The target is a MORN repeat variant from Variovorax, or possibly one domain of it. The binding site spreads across its strands and loops, where aromatic side chains and small alanines lie among arginines and acidic residues.

Target sequence: MAESAARGPSCGASAVMSWTAYSRPTLRSHHQPSMPIDAELNIAEIPYESGAIRFRYARVMAPDRTRWIRHGLFVAYHENGTVASEGQYVDGKEDGPWRDLHPNGQPAAEGRYSAGRQVGAWRFWKPDGTQEPIADYGE

Starting binder, an antibody Fv: VH: QVQLVQSGAEVKKPGASVKVSCKAFGYTFTSYEMHWVRQAPGQGLEWVGWIDPYDGFTNYAQKFQGRVTMTRDTSISTAYMELSRLRSDDTAVYYCARMPDRLSPRSSTDYWGQGTMVTVSS VL: DIQMTQSPSSVSASVGDRVTIACRASQSIDRRFNWYQQRPGKAPQLLIYAAARLQSGVPSRFSGSGSGTDFTLTINSLQPEDFATYYCQQMFSPPFTFGGGTKLEIK

Backbone model:
């Protein structure tokens, strides 16, 4: 049983992050398609064993139709139902703004990915909001 | 009872490929990520990558990107790791493992396969 | 990538001793952090998850502490079966890197 005994009131509830904050960047033109032109966008919801939502993300079927590729918004949840991580994937790799959050909802990390690699400045916080040293991964 | 059973030891020449299997028993295979970890003789643990058996999503450590492929067959609850263009420094024991859930601090245990020795020698 | 720096690389100690092993992450990882024990010839086994929670069946002489970047494993009153290699691992984000290990040897 992965589910917390307190079975968070926010588990799967109205606390879901707005998709519009991470809606489809019109900017996909720079990543000109490795995707099939007729690819159908699909939303996956992967549960914990308790049934609480663990991941919610956009995906497309690969051109060879043997696997899914993560593409679009991604949200991970702590088992208590609060957001744990959010950002987007482009062609299976993290891309653009990304943030991680502590179980209490405070930011834990914020920064950017480019094609699955951390880039630029990354900021980190303890659960009490105390900021920790910045890491700079360059470009 | 949860158990991960790996395929047997392999001896390969440089430049070849190896595919290690890991069959899961006693739990819902698609509910948990499968990790692959290797350990060269006398050395520490090295994370190779993981696969989400539910959708087939993978993430590989950078040093293996381009040489490793992780797959699964959900009909037989089996994960696979294939490593290509083998070199002598790929000689290691390769483990599959189910690790503590990184998102849930209250719901964690691990299970490890018995390990598969892969020896790469000319 | 998050680097996990583990120290010391080896410790020589006697039965009954108290040993502390340290692990430092190159960035904050919250409490998404595990300790493993590996006996010679065996697969690793989880000791502590979420930085401080004892895995079922692990003796209470083991304890973990830390959050953010600095973590410790403490073994009180060493027993003969505790002479093994210990690894830390971050589980914050892939790649889920291990520390270099600490080999605990009998004096």
């Amino acid at each position: 049983m992965a589910e917390s005994a307190a079975r968070g009131p926010s588990c799967g509830a109205s606390a879901v992050m707005s998709w519009t904050a991470y809606s489809r960047p019109t900017l996909r033109s720079h990543h000109q398609p490795s995707m099939p032109i007729d690819a159908e966008l699909n939303i996956a919801e992967i549960p914990y064993e308790s049934g609480a939502i663990r991941f919610r993300y956009a995906r497309v079927m690969a051109p060879d139709r043997t696997r899914w590729i993560r593409h679009g918004l991604f949200v991970a949840y702590h088992e208590n139902g609060t957001v744990a991580s959010e950002g987007q994937y482009v062609d299976g790799k993290e891309d653009g703004p990304w943030r991680d959050l502590h179980p209490n909802g405070q930011p834990a990390a914020e920064g950017r990915y480019s094609a699955g690699r951390q880039v630029g400045a990354w900021r980190f916080w303890k659960p009490d909001g105390t900021q920790e040293p910045i890491a700079d991964y360059g470009e | 009872q949860v158990q991960l059973v790996q395929s047997g030891a392999e001896v390969k020449k440089p430049g070849a490929s190896v595919k290690v299997s890991c069959k899961a028993f006693g739990y819902t295979f698609t509910s948990y990520e499968m990790h692959w970890v290797r350990q060269a003789p006398g050395q520490g643990l090295e994370w190779v990558g993981w696969i989400d058996p539910y959708d087939g999503f993978t993430n590989y450590a950078q040093k293996f990107q381009g040489r490793v492929t992780m797959t699964r067959d959900t009909s037989i609850s089996t994960a696979y790791m294939e490593l290509s263009r083998l070199r002598s420094d790929d000689t290691a024991v390769y483990y599959c493992a189910r690790m503590p859930d990184r998102l849930s601090p209250r719901s964690s245990t691990d299970y490890w396969g018995q390990g598969t020795m892969v020896t790469v020698s000319s | 990538d998050i680097q996990m720096t583990q120290s010391p690389s080896s410790v020589s100690a006697s039965v009954g001793d108290r040993v502390t092993i340290a692990c430092r992450a190159s960035q904050s990882i919250d409490r998404r952090f595990n300790w493993y024990q590996q006996r010679p010839g065996k697969a690793p086994q989880l000791l502590i998850y979420a930085a401080a929670r004892l895995q079922s069946g692990v003796p209470s002489r083991f304890s973990g502490s830390g959050s953010g970047t600095d973590f410790t494993l403490t073994i009180n009153s060493l027993q003969p079966e505790d002479f093994a290699t210990y690894y830390c691992q971050q589980m914050f984000s892939p790649p889920f890197t291990f520390g270099g290990g600490t080999k605990l040897e009998i004096k």

Numbering runs sequentially along each chain. Binder residues are marked VH or VL, and unmarked residues belong to the target. All structures and binding changes are computed, with nothing measured in the lab.

VL D30Y replaces a CDR-L1 aspartate that rests against H102 and hydrogen-bonds to it. Modelled with the target, the variant seems a weaker binder. It has no reliable pose, but the lost charge or the ring's bulk may be responsible.

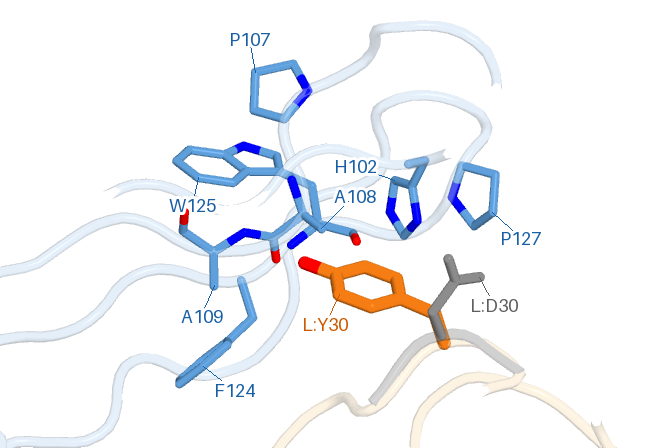
VL D30Y overlaid on the earlier pose near H102 and F124, with the old side chain gray, the new one orange and target residues blue. Here and below, any dashes link polar atoms that lie close in one sampled model; the text goes by what most predictions agree on, which may be fewer bonds.

VL Q27V changes a CDR-L1 glutamine that lies against F124 and hydrogen-bonds to Y137. The mutation is predicted to reduce affinity. The new contacts are uncertain, though valine is shorter and has no side-chain group for hydrogen bonding.

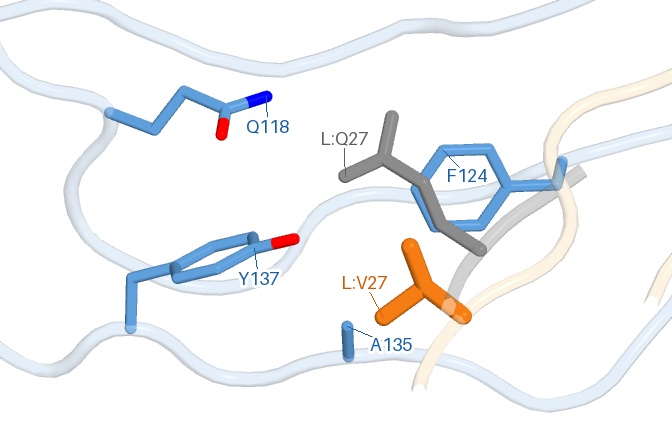
VL Q27V with Q118, F124 and Y137.

VH F57E puts glutamate in place of a CDR-H2 ring that leans on R70 and Y89. Computed affinity goes down, and no dependable pose emerges. A possible attraction to R70 apparently cannot replace the aromatic packing.

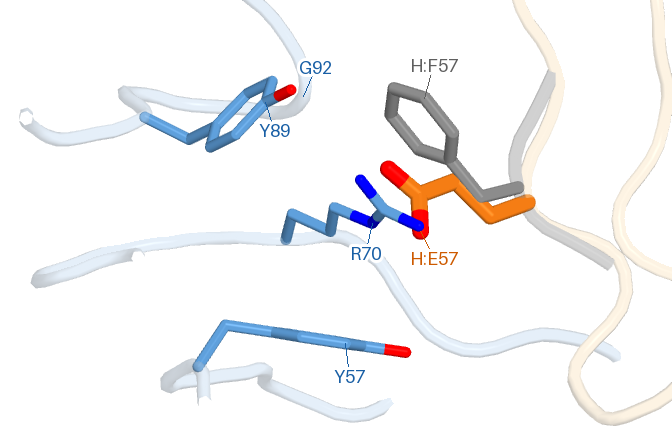
VH F57E overlaid on the earlier pose near R70 and Y89.

VL D30R reverses the charge of the aspartate beside H102. The variant is expected to engage the target less strongly than the current lead, still the starting design. Its placement is unresolved, but both arginine and tyrosine add bulk and remove an acid, and either effect could matter.

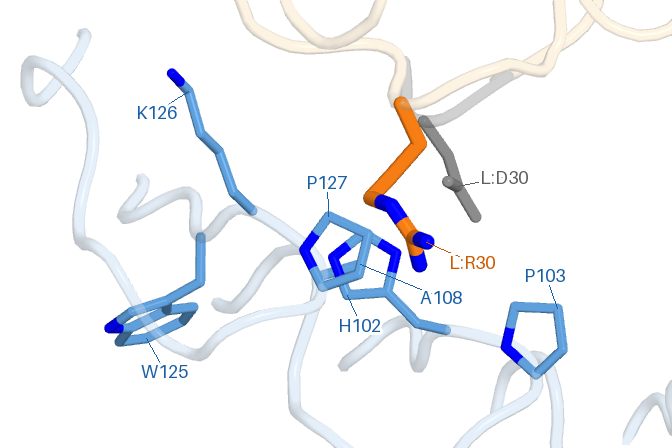
VL D30R overlaid on the earlier pose near H102, W125 and K126.

VH S107I alters a CDR-H3 serine that only grazes E79. This is a predicted loss for binding, with no trustworthy pose. A branched, nonpolar group may sit poorly beside the acid, although so faint a contact explains little.

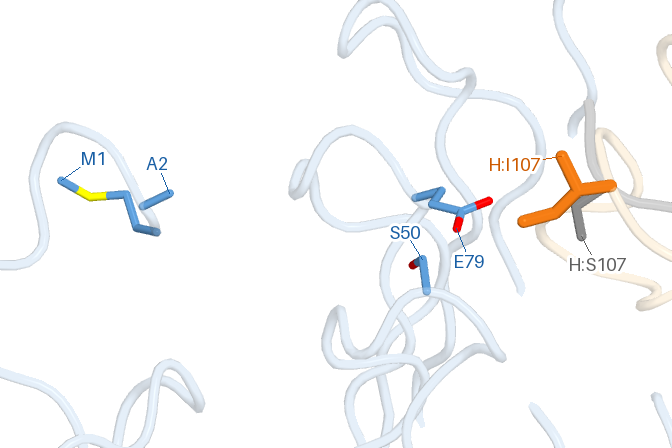
VH S107I with S50 and E79.

VH L103F exchanges the CDR-H3 leucine resting on F55 for phenylalanine. The modelled variant appears a far stronger binder and becomes the current lead. The pose shifts, and the ring meets F55, A76, A84 and S85 while a backbone hydrogen bond forms with H78. VH T28 also gains a hydrogen bond to E49. The target's small side chains here probably leave a hollow that a broad ring fills better than leucine.

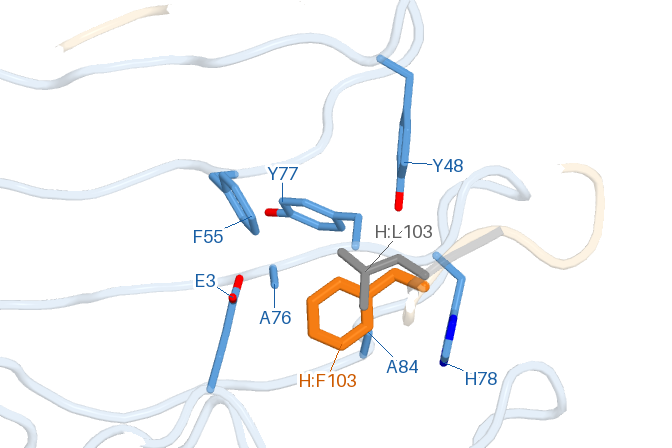
VH L103F with F55, A76, H78 and A84.

VL P94L replaces a CDR-L3 proline that has no lasting contact with the target. The change is predicted to reduce affinity greatly, and the binder's position becomes uncertain. Proline restricts the backbone, so it may shape the loop that brings VL F92 against A109.

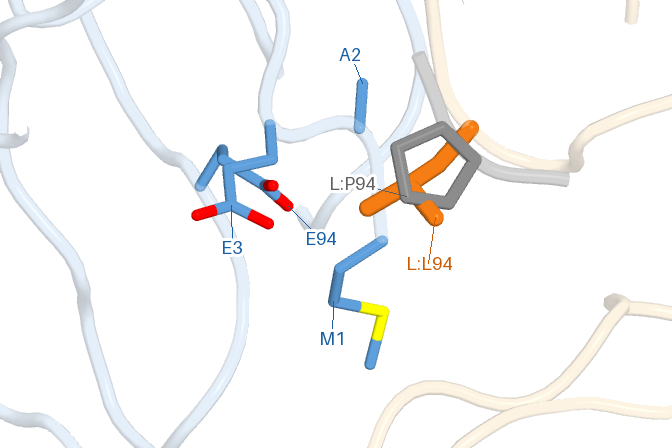
VL P94L overlaid on the earlier pose near E3 and E94.

VH R102N changes a CDR-H3 arginine with no consistent partner on the target. Computed affinity falls sharply. Asparagine finds no partner either, but the pose moves and VL Q27 loses its packing against F124. The arginine may act indirectly, by supporting the loop that carries VH F103.

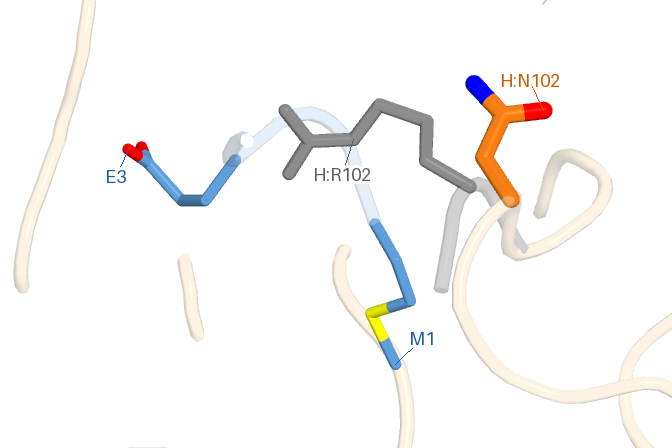
VH R102N with M1 and E3.

VL P94Y puts tyrosine at the CDR-L3 proline, which makes no stable target contact. The variant is expected to bind far less strongly than the current lead and cannot be placed with confidence. Since aliphatic and aromatic replacements fare alike, the loss of proline's geometry is a plausible common cause.

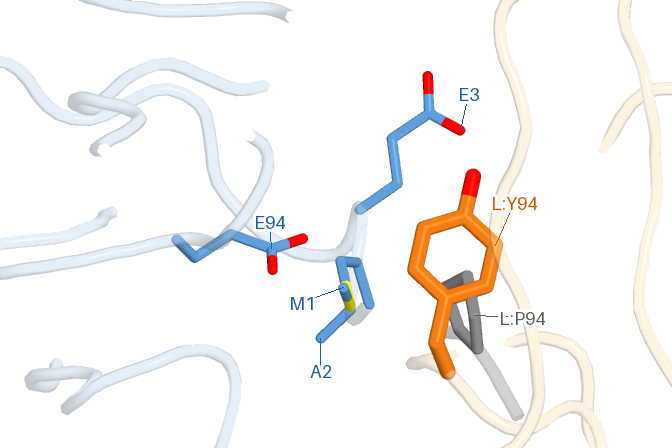
VL P94Y overlaid on the earlier pose near E3 and E94.

VH R106H replaces a CDR-H3 arginine that forms a salt bridge with E79. The mutation is predicted to be neutral for binding and is not carried forward. Histidine only brushes E79, suggesting that the bridge contributes little, as often happens when charge attraction merely repays the cost of shedding water.

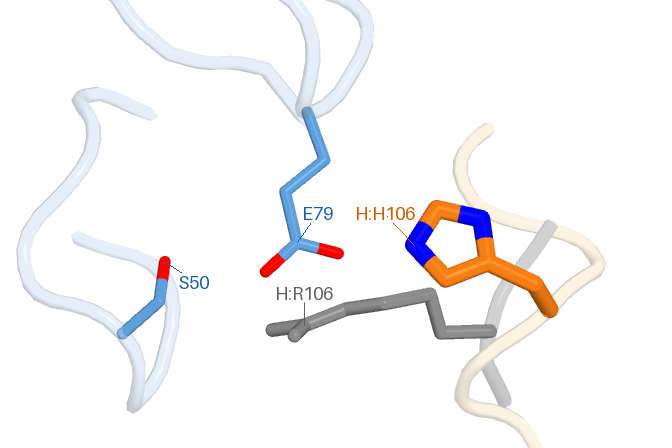
VH R106H with S50 and E79.

VH R102P introduces proline at the CDR-H3 arginine that lacks a regular target contact. In the modelled complex, this seems a much weaker binder, with no settled pose. Proline may distort the backbone, but the asparagine result suggests that losing arginine is itself costly.

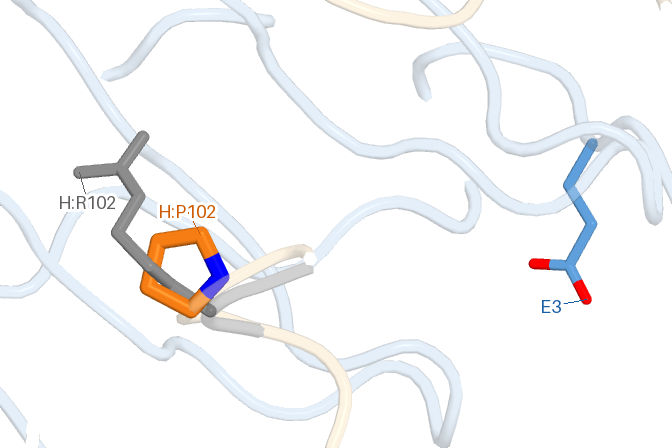
VH R102P with E3.

VH F57D substitutes aspartate for the ring lying against R70 and Y89. A large reduction in affinity is predicted, and the bound arrangement is unclear. As with glutamate, the likely cost is the loss of a flat, nonpolar surface that suits both a tyrosine ring and an arginine side chain.

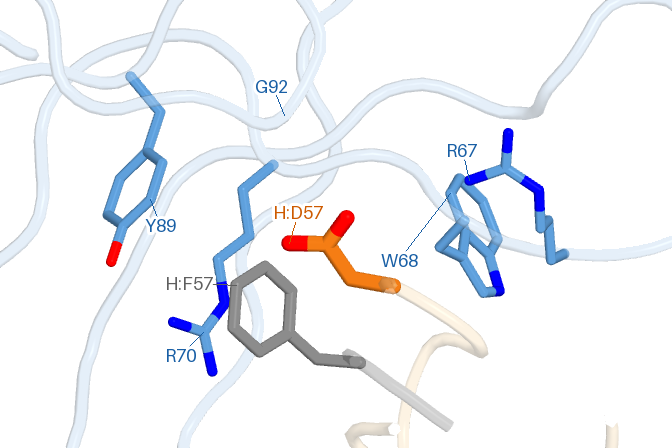
VH F57D with R70, Y89 and G92.

VL Q27M replaces the glutamine that now hydrogen-bonds to Q118 and Y137 and rests on F124. Computed affinity drops steeply. Methionine lies against Y137 in a shifted pose, where VL S28 gains a backbone hydrogen bond with Y137 and VL F92 meets Q118. However, VH F57 leaves Y89, and the hydrogen bonds from VH S104 to E79 and from VL S28 to E132 disappear. Taken with valine, this suggests that glutamine's amide helps position the binder.

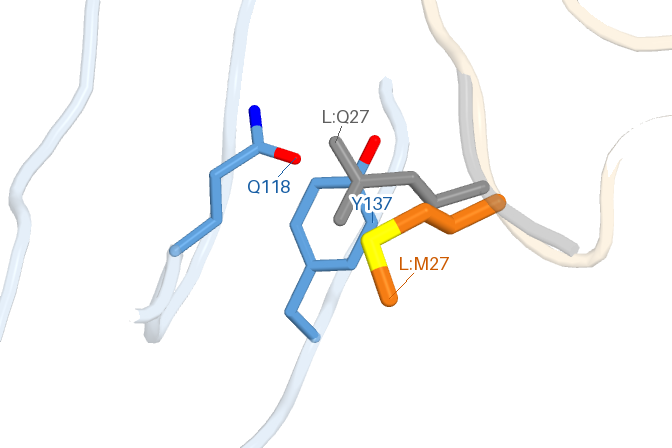
VL Q27M with Q118 and Y137, the old binder overlaid on the new pose.

VH D110G removes a CDR-H3 side chain that makes no sustained contact with the target. The variant is expected to bind more strongly than the current lead and takes its place. Glycine adds no contact, and VL D30 loses its hydrogen bond and packing with H102, so the contacts do not explain the gain. Greater loop freedom or the removal of a charge might contribute.

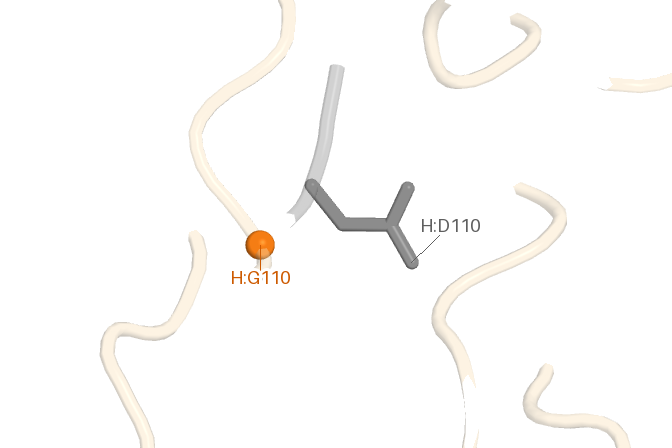
VH D110G, with no target residue close enough to be drawn.

VH S104W enlarges a CDR-H3 serine that lightly touches Y48, Y77, H78 and E79. The result is a predicted loss for binding. Tryptophan lies against H78 and P103, VH S31 gains a backbone hydrogen bond with R54, and VL D30 recovers its bond to H102. These additions may fail to repay the cost of crowding a largely polar patch.

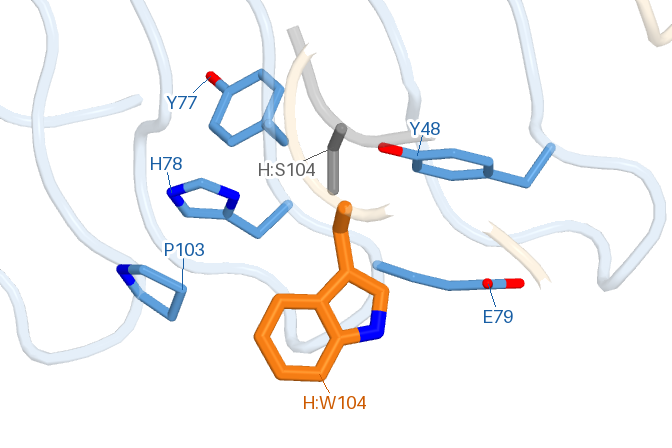
VH S104W with H78, E79 and P103.

VH D55L replaces a CDR-H2 aspartate that hydrogen-bonds to Y57, forms a salt bridge with R59, and meets W68 through packing and a hydrogen bond between backbones. Modelled with the target, the variant seems a far weaker binder and lacks a credible pose. Leucine has a similar shape, so the missing carboxylate is the likely reason.

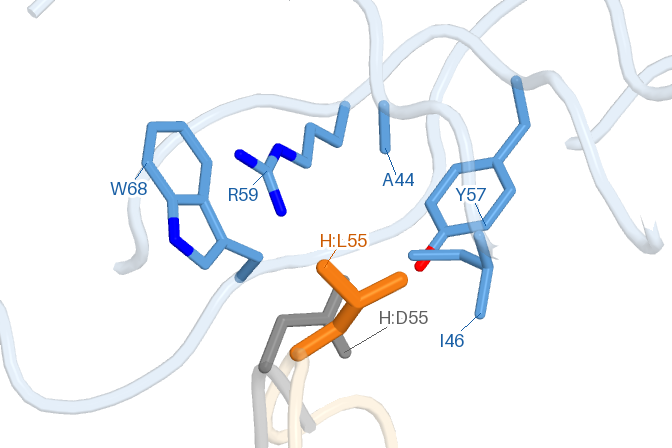
VH D55L overlaid on the earlier pose near Y57, R59 and W68.

VL R32Y changes a CDR-L1 arginine that forms a salt bridge with D100. The mutation is predicted to lower affinity. Tyrosine only skims H78, while VH F103 leaves F55 to lie against H78 and bond with E79, backbone to backbone. Both the lost charge pair and the ring's altered seating may contribute.

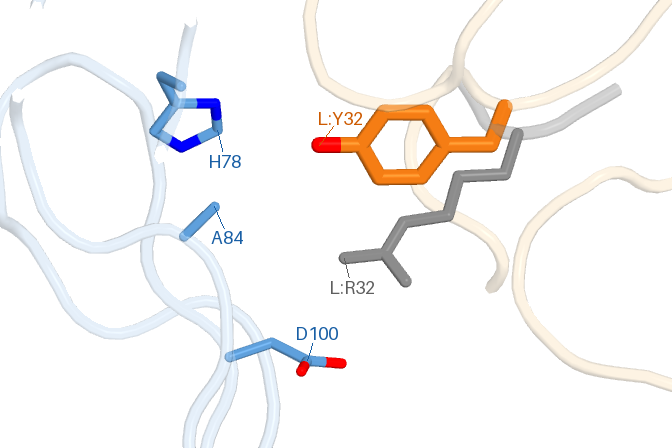
VL R32Y with H78, A84 and D100.

The best design overall carries VH L103F and VH D110G. Its interface is modelled with confidence, and it is predicted to bind far more strongly than the start.

Final sequence: VH: QVQLVQSGAEVKKPGASVKVSCKAFGYTFTSYEMHWVRQAPGQGLEWVGWIDPYDGFTNYAQKFQGRVTMTRDTSISTAYMELSRLRSDDTAVYYCARMPDRFSPRSSTGYWGQGTMVTVSS VL: DIQMTQSPSSVSASVGDRVTIACRASQSIDRRFNWYQQRPGKAPQLLIYAAARLQSGVPSRFSGSGSGTDFTLTINSLQPEDFATYYCQQMFSPPFTFGGGTKLEIK

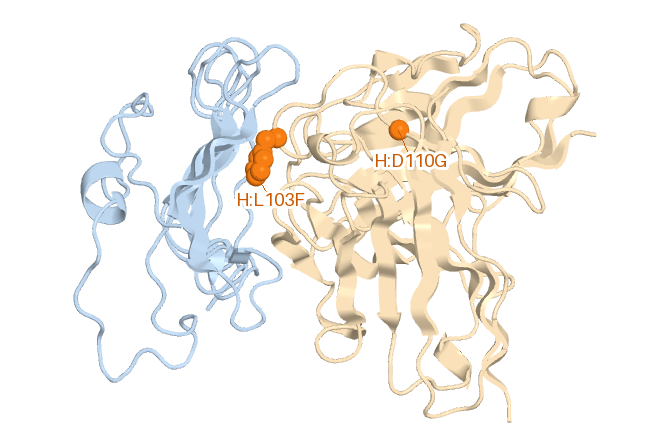
The whole final complex, with the target pale blue, the binder pale orange and the side chains that differ from the start as orange spheres.

Against this target, the predictions favor aromatic packing supported by specific polar contacts. Phenylalanine suits VH 103, over F55, A76, A84 and S85, and also VH 57, against R70, Y89 and G92. The preferred polar groups are the acid of VH D55 for Y57 and R59, the amide of VL Q27 for Q118 and Y137, and the positive charge of VL R32 for D100. Salt bridges from VH E33 and VH D101 to R54, and from VH D52 to R70, also appear in the model, though no variant tests them.

Away from direct contact, the predictions favor keeping VH R102 and VL P94 and using glycine at VH 110, while VH 106 accepts histidine despite losing its salt bridge. They argue against acids at VH 57, nonpolar replacements for VH D55 or VL Q27, and bulky side chains at VL 30, VH 104 or VH 107.